The target is the DUF4176 domain-containing protein of Bombilactobacillus thymidiniphilus.

Target sequence: MNDTILPIGSIVTLQQSTAVPVMIINRTPLYYEKDKCLGYVDYSSVLYPEGLDGDGQELYYFNQEDIADILFLGYRDAEELEFENNYDDIKATFKYPKLTIPVADSDTNPEN

Starting nanobody, numbered sequentially: QVQLVESGGGLVQPGGSLRLSCVASGFTSKPIEENWFRQAPGKEREFVAGVVGSRSRTYYADSVKGRFTVSRDDAKNTVYLQMNSLKPEDTGVYYCKRGHLGLSYSLWGQGTQVTVSS

All structures and statements about binding here come from computed predictions, not measurements.

## Variant 1: CDR1 and CDR3

The binder receives I32P and H100Y. The starting design has no reliably modelled pose, so neither Ile32 nor His100 has a known partner. Predicted binding is essentially unchanged. The variant's pose is also uncertain, and the starting sequence remains the working design.

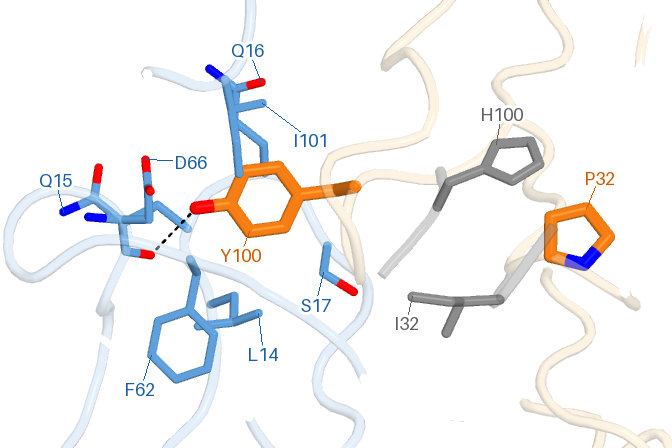
I32P and H100Y near target Leu14, Gln16 and Phe62, with the old binder overlaid on the new pose; old side chains are gray, new ones orange and target residues blue. Dashes in these pictures mark polar contacts in a single prediction; a bond that most other predictions lack is treated as absent in the text.

## Variant 2: position 97

K97I replaces a charged lysine at the base of CDR3 with a branched hydrocarbon. This is predicted to diminish binding, and lysine stays. Neither design has dependable contacts to explain why.

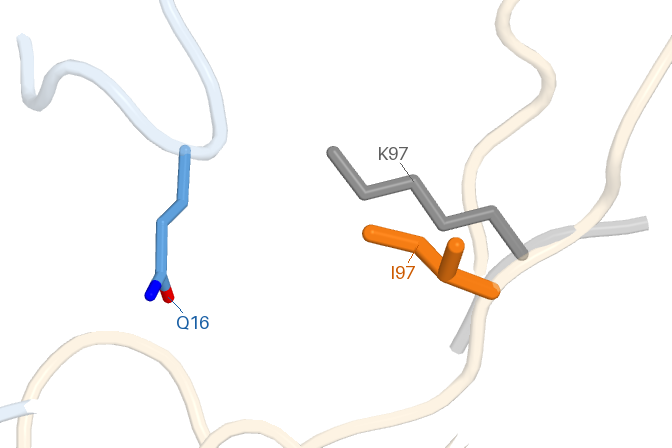
K97I beside target Gln16.

## Variant 3: positions 53 and 57

In CDR2, whose partners are undefined, G53D adds an acid and R57K exchanges one basic side chain for another. The modelled interaction gets weaker. The pose remains unresolved, and both substitutions are dropped.

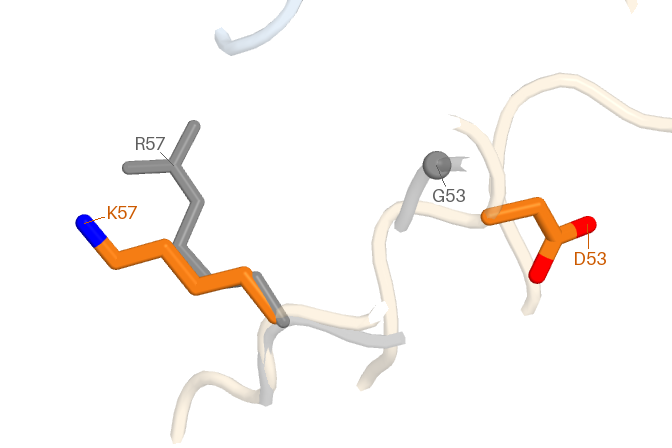
G53D and R57K, with the old binder overlaid on the new pose and no target residue close enough to draw.

## Variant 4: position 53

G53D is now made alone. The variant is expected to be a weaker binder, so the aspartate is unfavorable even without R57K. The loop may need glycine's flexibility, although no reliable pose supports this inference. Gly53 stays.

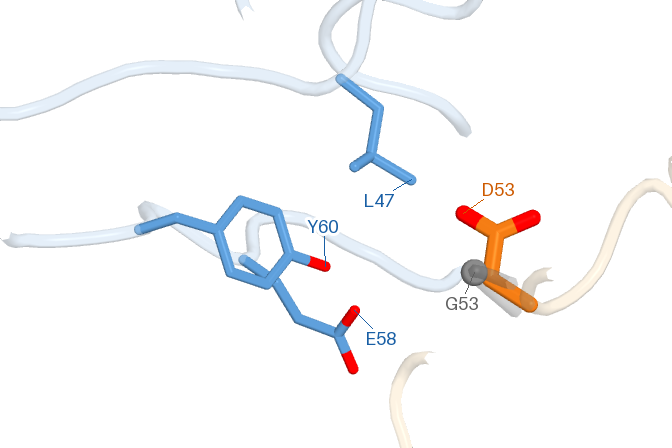
G53D near target Leu47, Glu58 and Tyr60.

## Variant 5: position 54

S54G removes a small hydroxyl-bearing side chain from CDR2. The modelled interface deteriorates, and serine is retained. With the pose still uncertain, the loss cannot be traced to a contact.

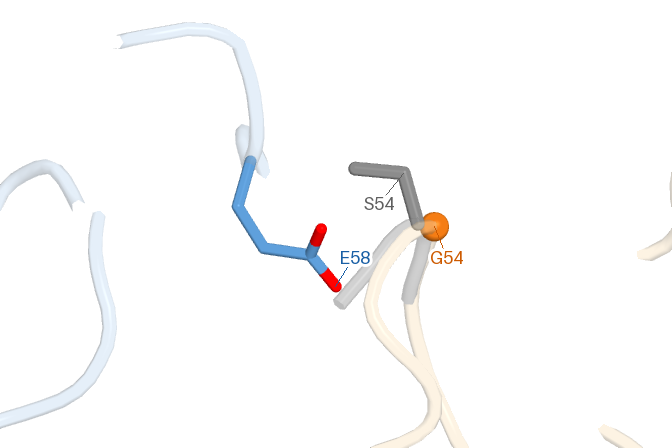
S54G near target Glu58, with the old binder overlaid on the new pose.

## Variant 6: positions 27 and 29

F27Y adds a hydroxyl to CDR1, while S29A removes one. Expected affinity stays about level. No clear pose emerges, and the pair is not adopted.

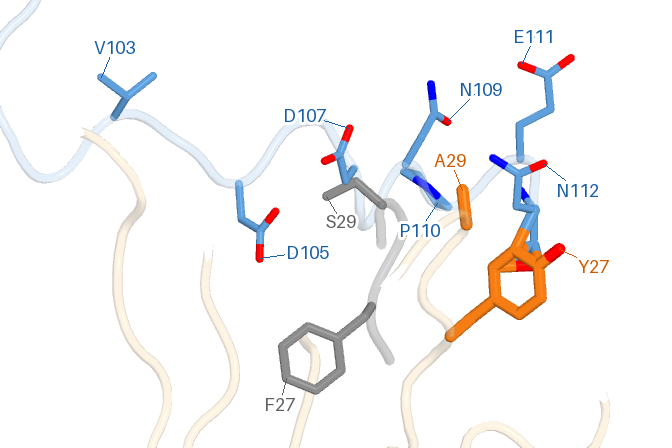
F27Y and S29A near target Val103, Asp105, Asp107 and Pro110.

## Variant 7: CDR2

G53A adds a methyl group, and R57M removes a positive charge. Together they are expected to reduce affinity and are discarded. The result fits a preference for glycine at binder position 53, but either substitution could be responsible, and the contacts remain unknown.

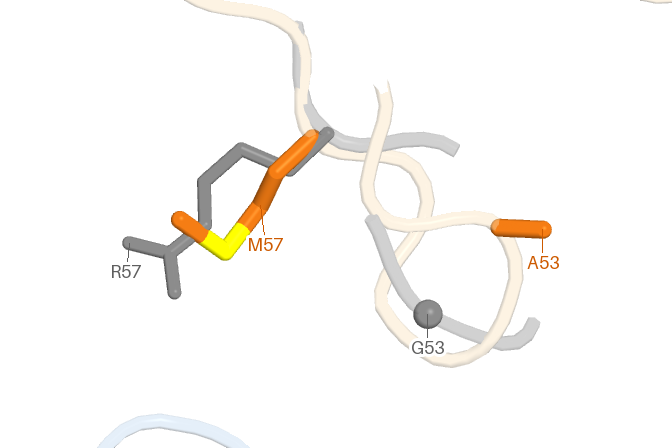
G53A and R57M, with the old binder overlaid on the new pose and no target residue close enough to draw.

## Variant 8: positions 33, 102 and 105

E33S removes an acid from CDR1, while G102L adds bulk to CDR3 and Y105N removes an aromatic ring from it. The modelled interaction gets weaker. Without a trustworthy pose the three effects cannot be explained, and none of the substitutions is kept.

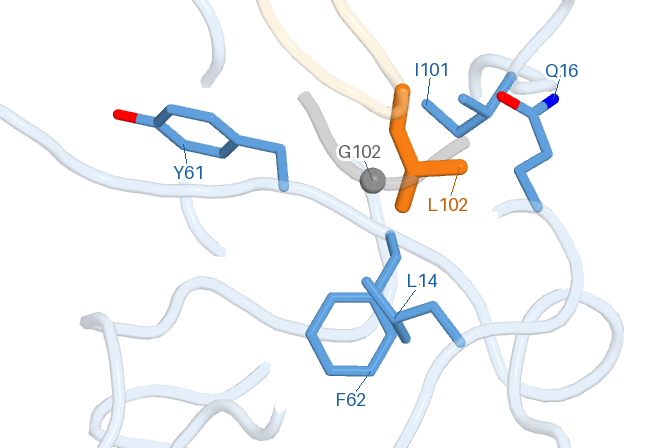
G102L near target Leu14, Gln16, Tyr61 and Phe62.

## Variant 9: position 107

L107F puts an aromatic ring at the end of CDR3, where leucine has no established partner. Predicted binding hardly moves. The pose is still indeterminate, and leucine stays.

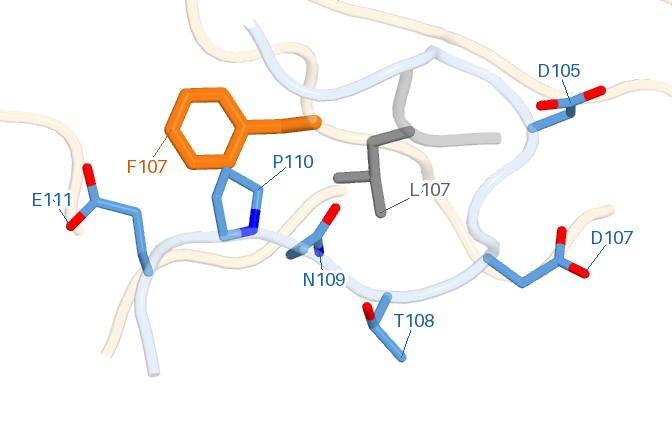
L107F near target Asp105 and Asp107 through Glu111.

## Variant 10: positions 59, 100 and 101

This variant combines Y59R in CDR2 with H100R and L101P in CDR3, all at residues without defined contacts. It is expected to be a stronger binder and becomes the working design.

A credible pose now appears. The binder's Arg59 hydrogen-bonds to the backbone of target Thr18 and packs against Val20. Arg100 forms a salt bridge with target Glu58 and rests on Tyr60, while Pro101 contacts target Val22 and Tyr60. Arginine plausibly suits this acidic protein, and proline may stiffen CDR3 while supplying a nonpolar surface. The gain belongs to the three substitutions as a group.

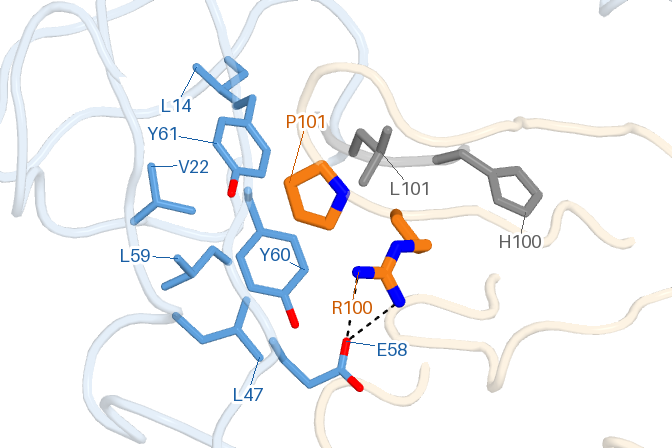
H100R and L101P near target Val22, Glu58 and Tyr60.

## Variant 11: positions 33, 100 and 103

E33Y, R100N and L103F are made together. Beforehand, the binder's Glu33 hydrogen-bonds to target Ser17 and the Thr18 backbone, and Arg100 engages target Glu58 and Tyr60. Leu103 lies against target Tyr31, Tyr61 and Ile101 and shares a backbone hydrogen bond with Tyr61.

The modelled interface deteriorates sharply, and the variant is rejected. It has no dependable pose, perhaps because two charged anchors are removed while a larger ring enters a packed site. Their separate costs are unknown.

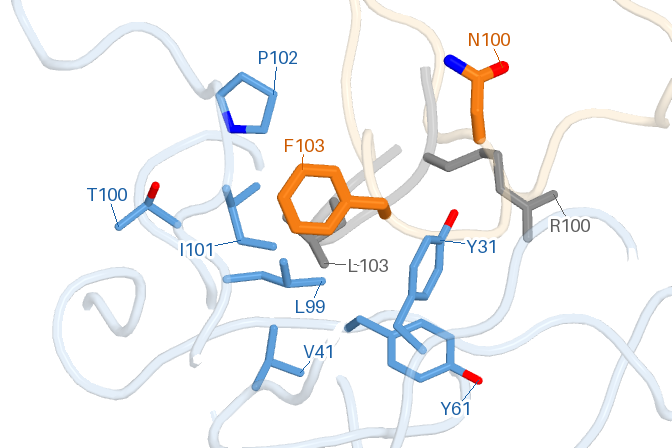
R100N and L103F, with target Tyr31, Val41, Tyr61 and Ile101.

## Variant 12: position 32

I32M changes a CDR1 residue that packs against target Glu58 and Tyr60. The substitution is predicted to boost binding and is carried forward.

The pose shifts, and Met32 touches target Val20, Leu47 and Tyr60. Elsewhere, the binder's Pro101 reaches target Leu14, and Gly102 gains a backbone hydrogen bond with target Tyr61. Methionine's longer, unbranched chain probably fits this hydrophobic patch more readily than isoleucine does.

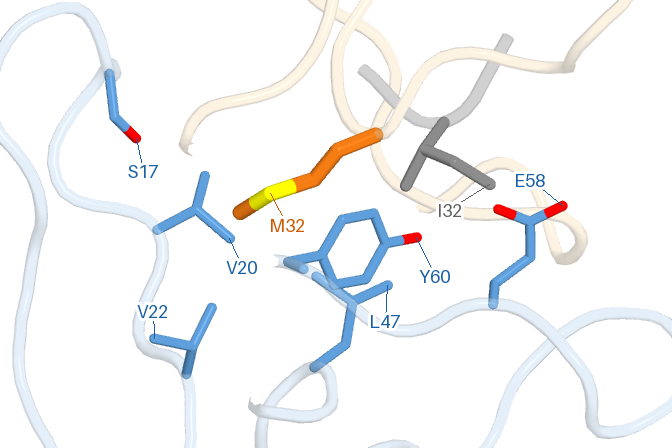
I32M among target Val20, Val22, Leu47, Glu58 and Tyr60.

## Variant 13: position 33

E33Q turns a carboxylate into an amide. The binder's Glu33 hydrogen-bonds to target Ser17 and to both the side chain and backbone of Thr18, and packs against Ser17 and Val20.

The variant is expected to be a much weaker binder, so glutamate stays. The pose becomes uncertain. Because glutamine is nearly the same size, the likely requirement is two charged oxygens that can both accept hydrogen bonds.

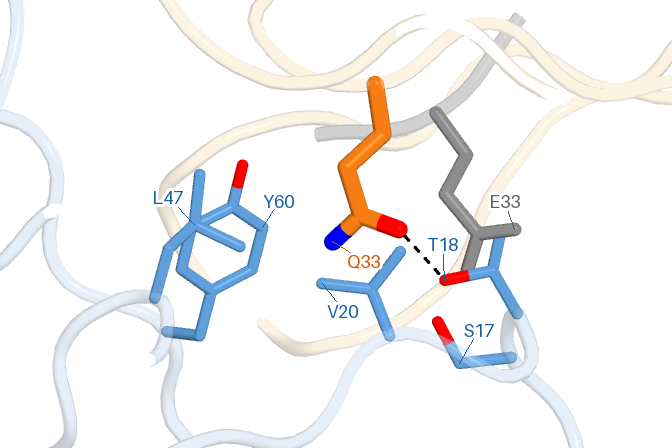
E33Q near target Ser17, Thr18 and Val20.

## Variant 14: position 57

R57W replaces a CDR2 arginine that forms a salt bridge with target Glu50 and hydrogen-bonds to the Tyr48 backbone. The modelled interaction gets far weaker, and arginine is retained.

No reliable pose survives. Tryptophan cannot pair with the acid, and its rigid ring is probably ill-placed to reach the backbone.

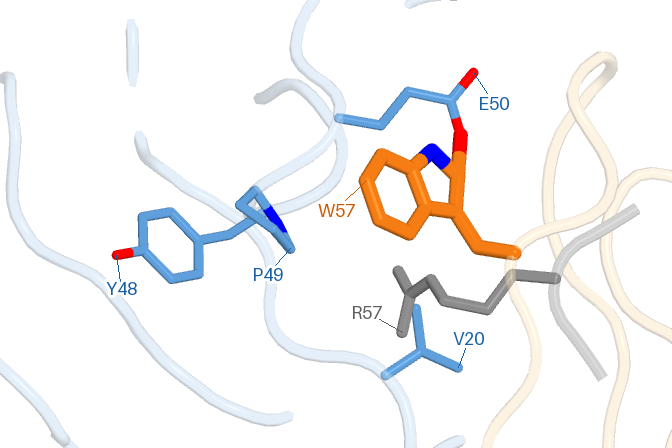
R57W beside target Tyr48, Pro49 and Glu50.

## Variant 15: position 54 again

S54D alters a binder serine that now hydrogen-bonds to target Asp53 and the backbone of target Gly54. This is expected to reduce affinity greatly and is not kept.

The model no longer settles on a pose. Charge repulsion is a reasonable explanation, since the neighboring target loop carries both Asp53 and Asp55.

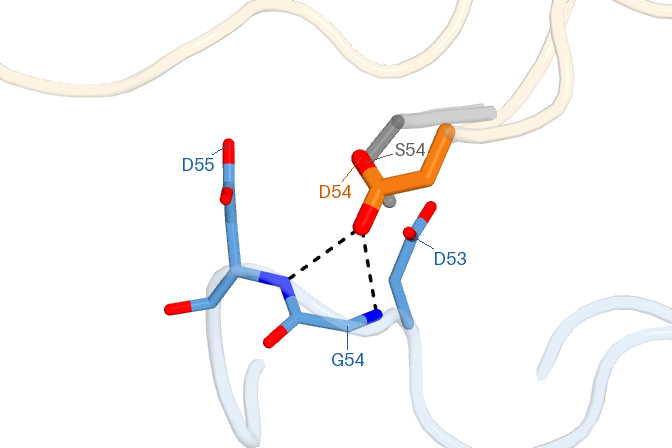
S54D beside target Asp53, Gly54 and Asp55.

## Variant 16: position 106

S106I enlarges a CDR3 residue that only grazes target Gln16 and Ala104. The modelled interface improves, and isoleucine joins the working design.

Ile106 packs against target Gln16, probably covering surface that serine leaves exposed. The binder's Phe37 also gains contact with target Thr18, and Pro101 with Ser17. Two hydrogen bonds are lost, from binder Ser54 to the target Gly54 backbone and from binder Gly102 to target Tyr61, but the added packing appears to outweigh them.

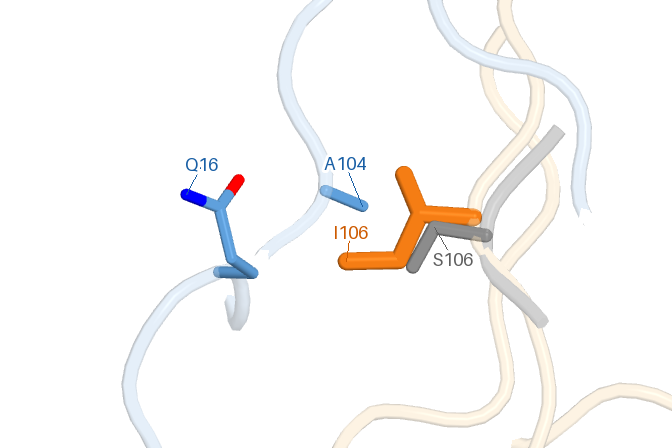
S106I with target Gln16 and Ala104.

## Variant 17: positions 35, 104 and 107

N35H in CDR1 accompanies S104M and L107H in CDR3. The binder's Asn35 and Leu107 merely brush target Thr18 and Asn109, respectively, and Ser104 has no consistent partner. The combination is predicted to diminish binding and is set aside.

Met104 packs on target Ile101 and Val103, but both histidines make only glancing contacts. The pose shifts, and although binder Arg59 reaches target Ala19, Met32 loses target Val22. Glu33 also loses its packing on target Ser17 and its bond to the Thr18 backbone. The new contacts apparently do not repay the disturbance to these anchors.

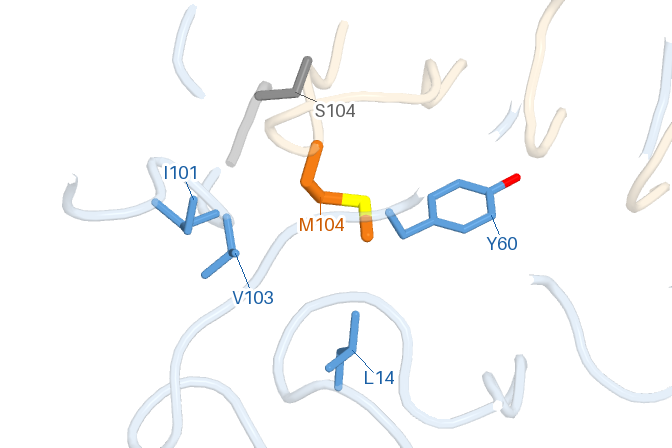
S104M near target Ile101 and Val103.

## Variant 18: positions 54 and 103

S54N is paired with L103I. At this stage the binder's Ser54 hydrogen-bonds to target Glu58. Leu103 packs against target Tyr31, Val41, Tyr61, Leu99 and Ile101, with a backbone hydrogen bond to Tyr61. The pair is expected to enhance affinity, and both are carried forward.

Ile103 keeps that backbone bond and most of the packing, exchanging target Tyr31 for Thr100. Asn54 only skims the target's acidic loop, while binder Arg100 regains a salt bridge with Glu58. Replacing serine may free that acid for arginine, or isoleucine may seat CDR3 better; the two possibilities are not separated.

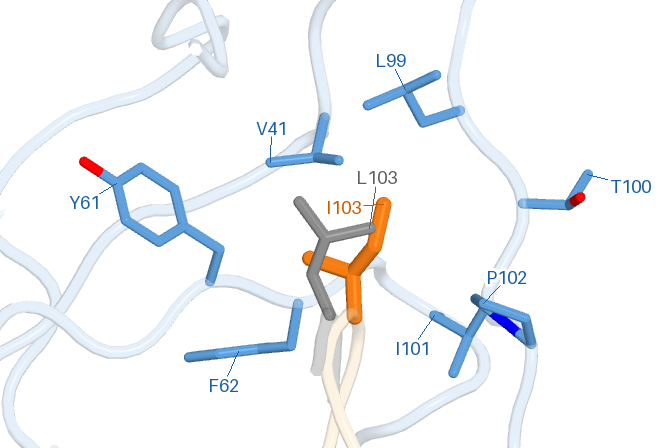
L103I among target Val41, Tyr61, Leu99, Thr100 and Ile101.

## Variant 19: position 100

R100L replaces the CDR3 arginine that pairs with target Glu58, hydrogen-bonds to the Leu59 backbone and lies against Tyr60. The modelled interaction gets much weaker, and arginine stays.

Leu100 scarcely reaches target Tyr60, and the pose shifts. The binder's Pro101 loses target Leu14 and Ser17, and Ile103 loses Val41. New contacts from binder Asn35 to target Thr18 and from Asn54 to target Asp53 do not compensate. Arginine's charge and reach probably hold the rest of CDR3 in position.

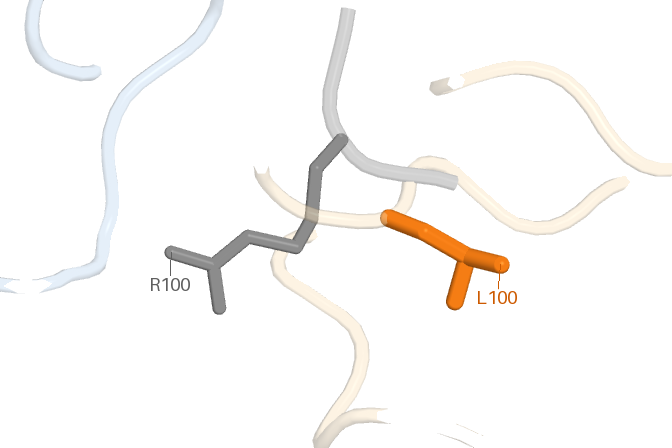
R100L, with the old binder overlaid on the new pose and no target residue close enough to draw.

## What the predictions favor

The best design is variant 18, carrying I32M, S54N, Y59R, H100R, L101P, L103I and S106I. It is expected to be a far stronger binder than the starting nanobody, although its interface is modelled with only moderate confidence.

Final sequence: QVQLVESGGGLVQPGGSLRLSCVASGFTSKPMEENWFRQAPGKEREFVAGVVGNRSRTRYADSVKGRFTVSRDDAKNTVYLQMNSLKPEDTGVYYCKRGRPGISYILWGQGTQVTVSS

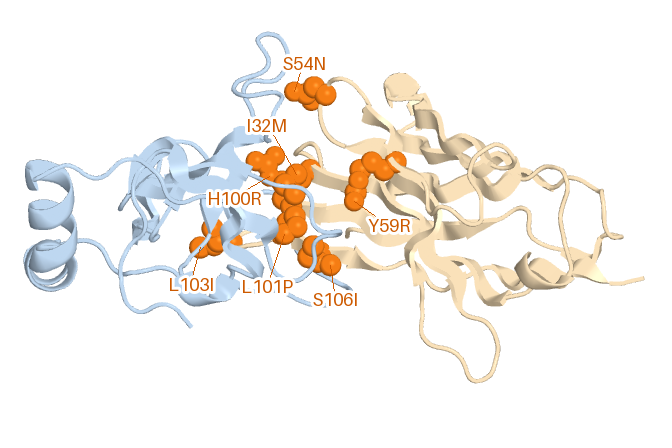
The final complex, with the target pale blue, the binder pale orange and side chains that differ from the start shown as orange spheres.

The predictions favor long, basic side chains facing the target's acids: binder Arg100 at Glu58 and Arg57 at Glu50. Arg55 also pairs with target Asp53, though it is never varied. The target's Ser17–Thr18 loop calls for hydrogen-bonding partners, especially the carboxylate of binder Glu33, with Arg59 also bonding to Thr18.

Nonpolar side chains of the appropriate shape complete the modelled interface. Flexible Met32 covers target Val20, Val22, Leu47 and Tyr60. Compact Pro101 meets target Leu14, Gln16 and Ser17, and Ile106 also covers Gln16. Aliphatic Ile103 sits among target Val41, Tyr61 and Ile101, with its backbone bonded to Tyr61.

The predictions argue against neutralizing binder Glu33, exchanging Arg57 or Arg100 for a hydrophobic residue, or placing an acid at binder position 53 or 54. They also favor keeping Lys97, which bonds to the backbone of target Gln16, and avoiding extra peripheral packing that comes at the expense of the established anchors.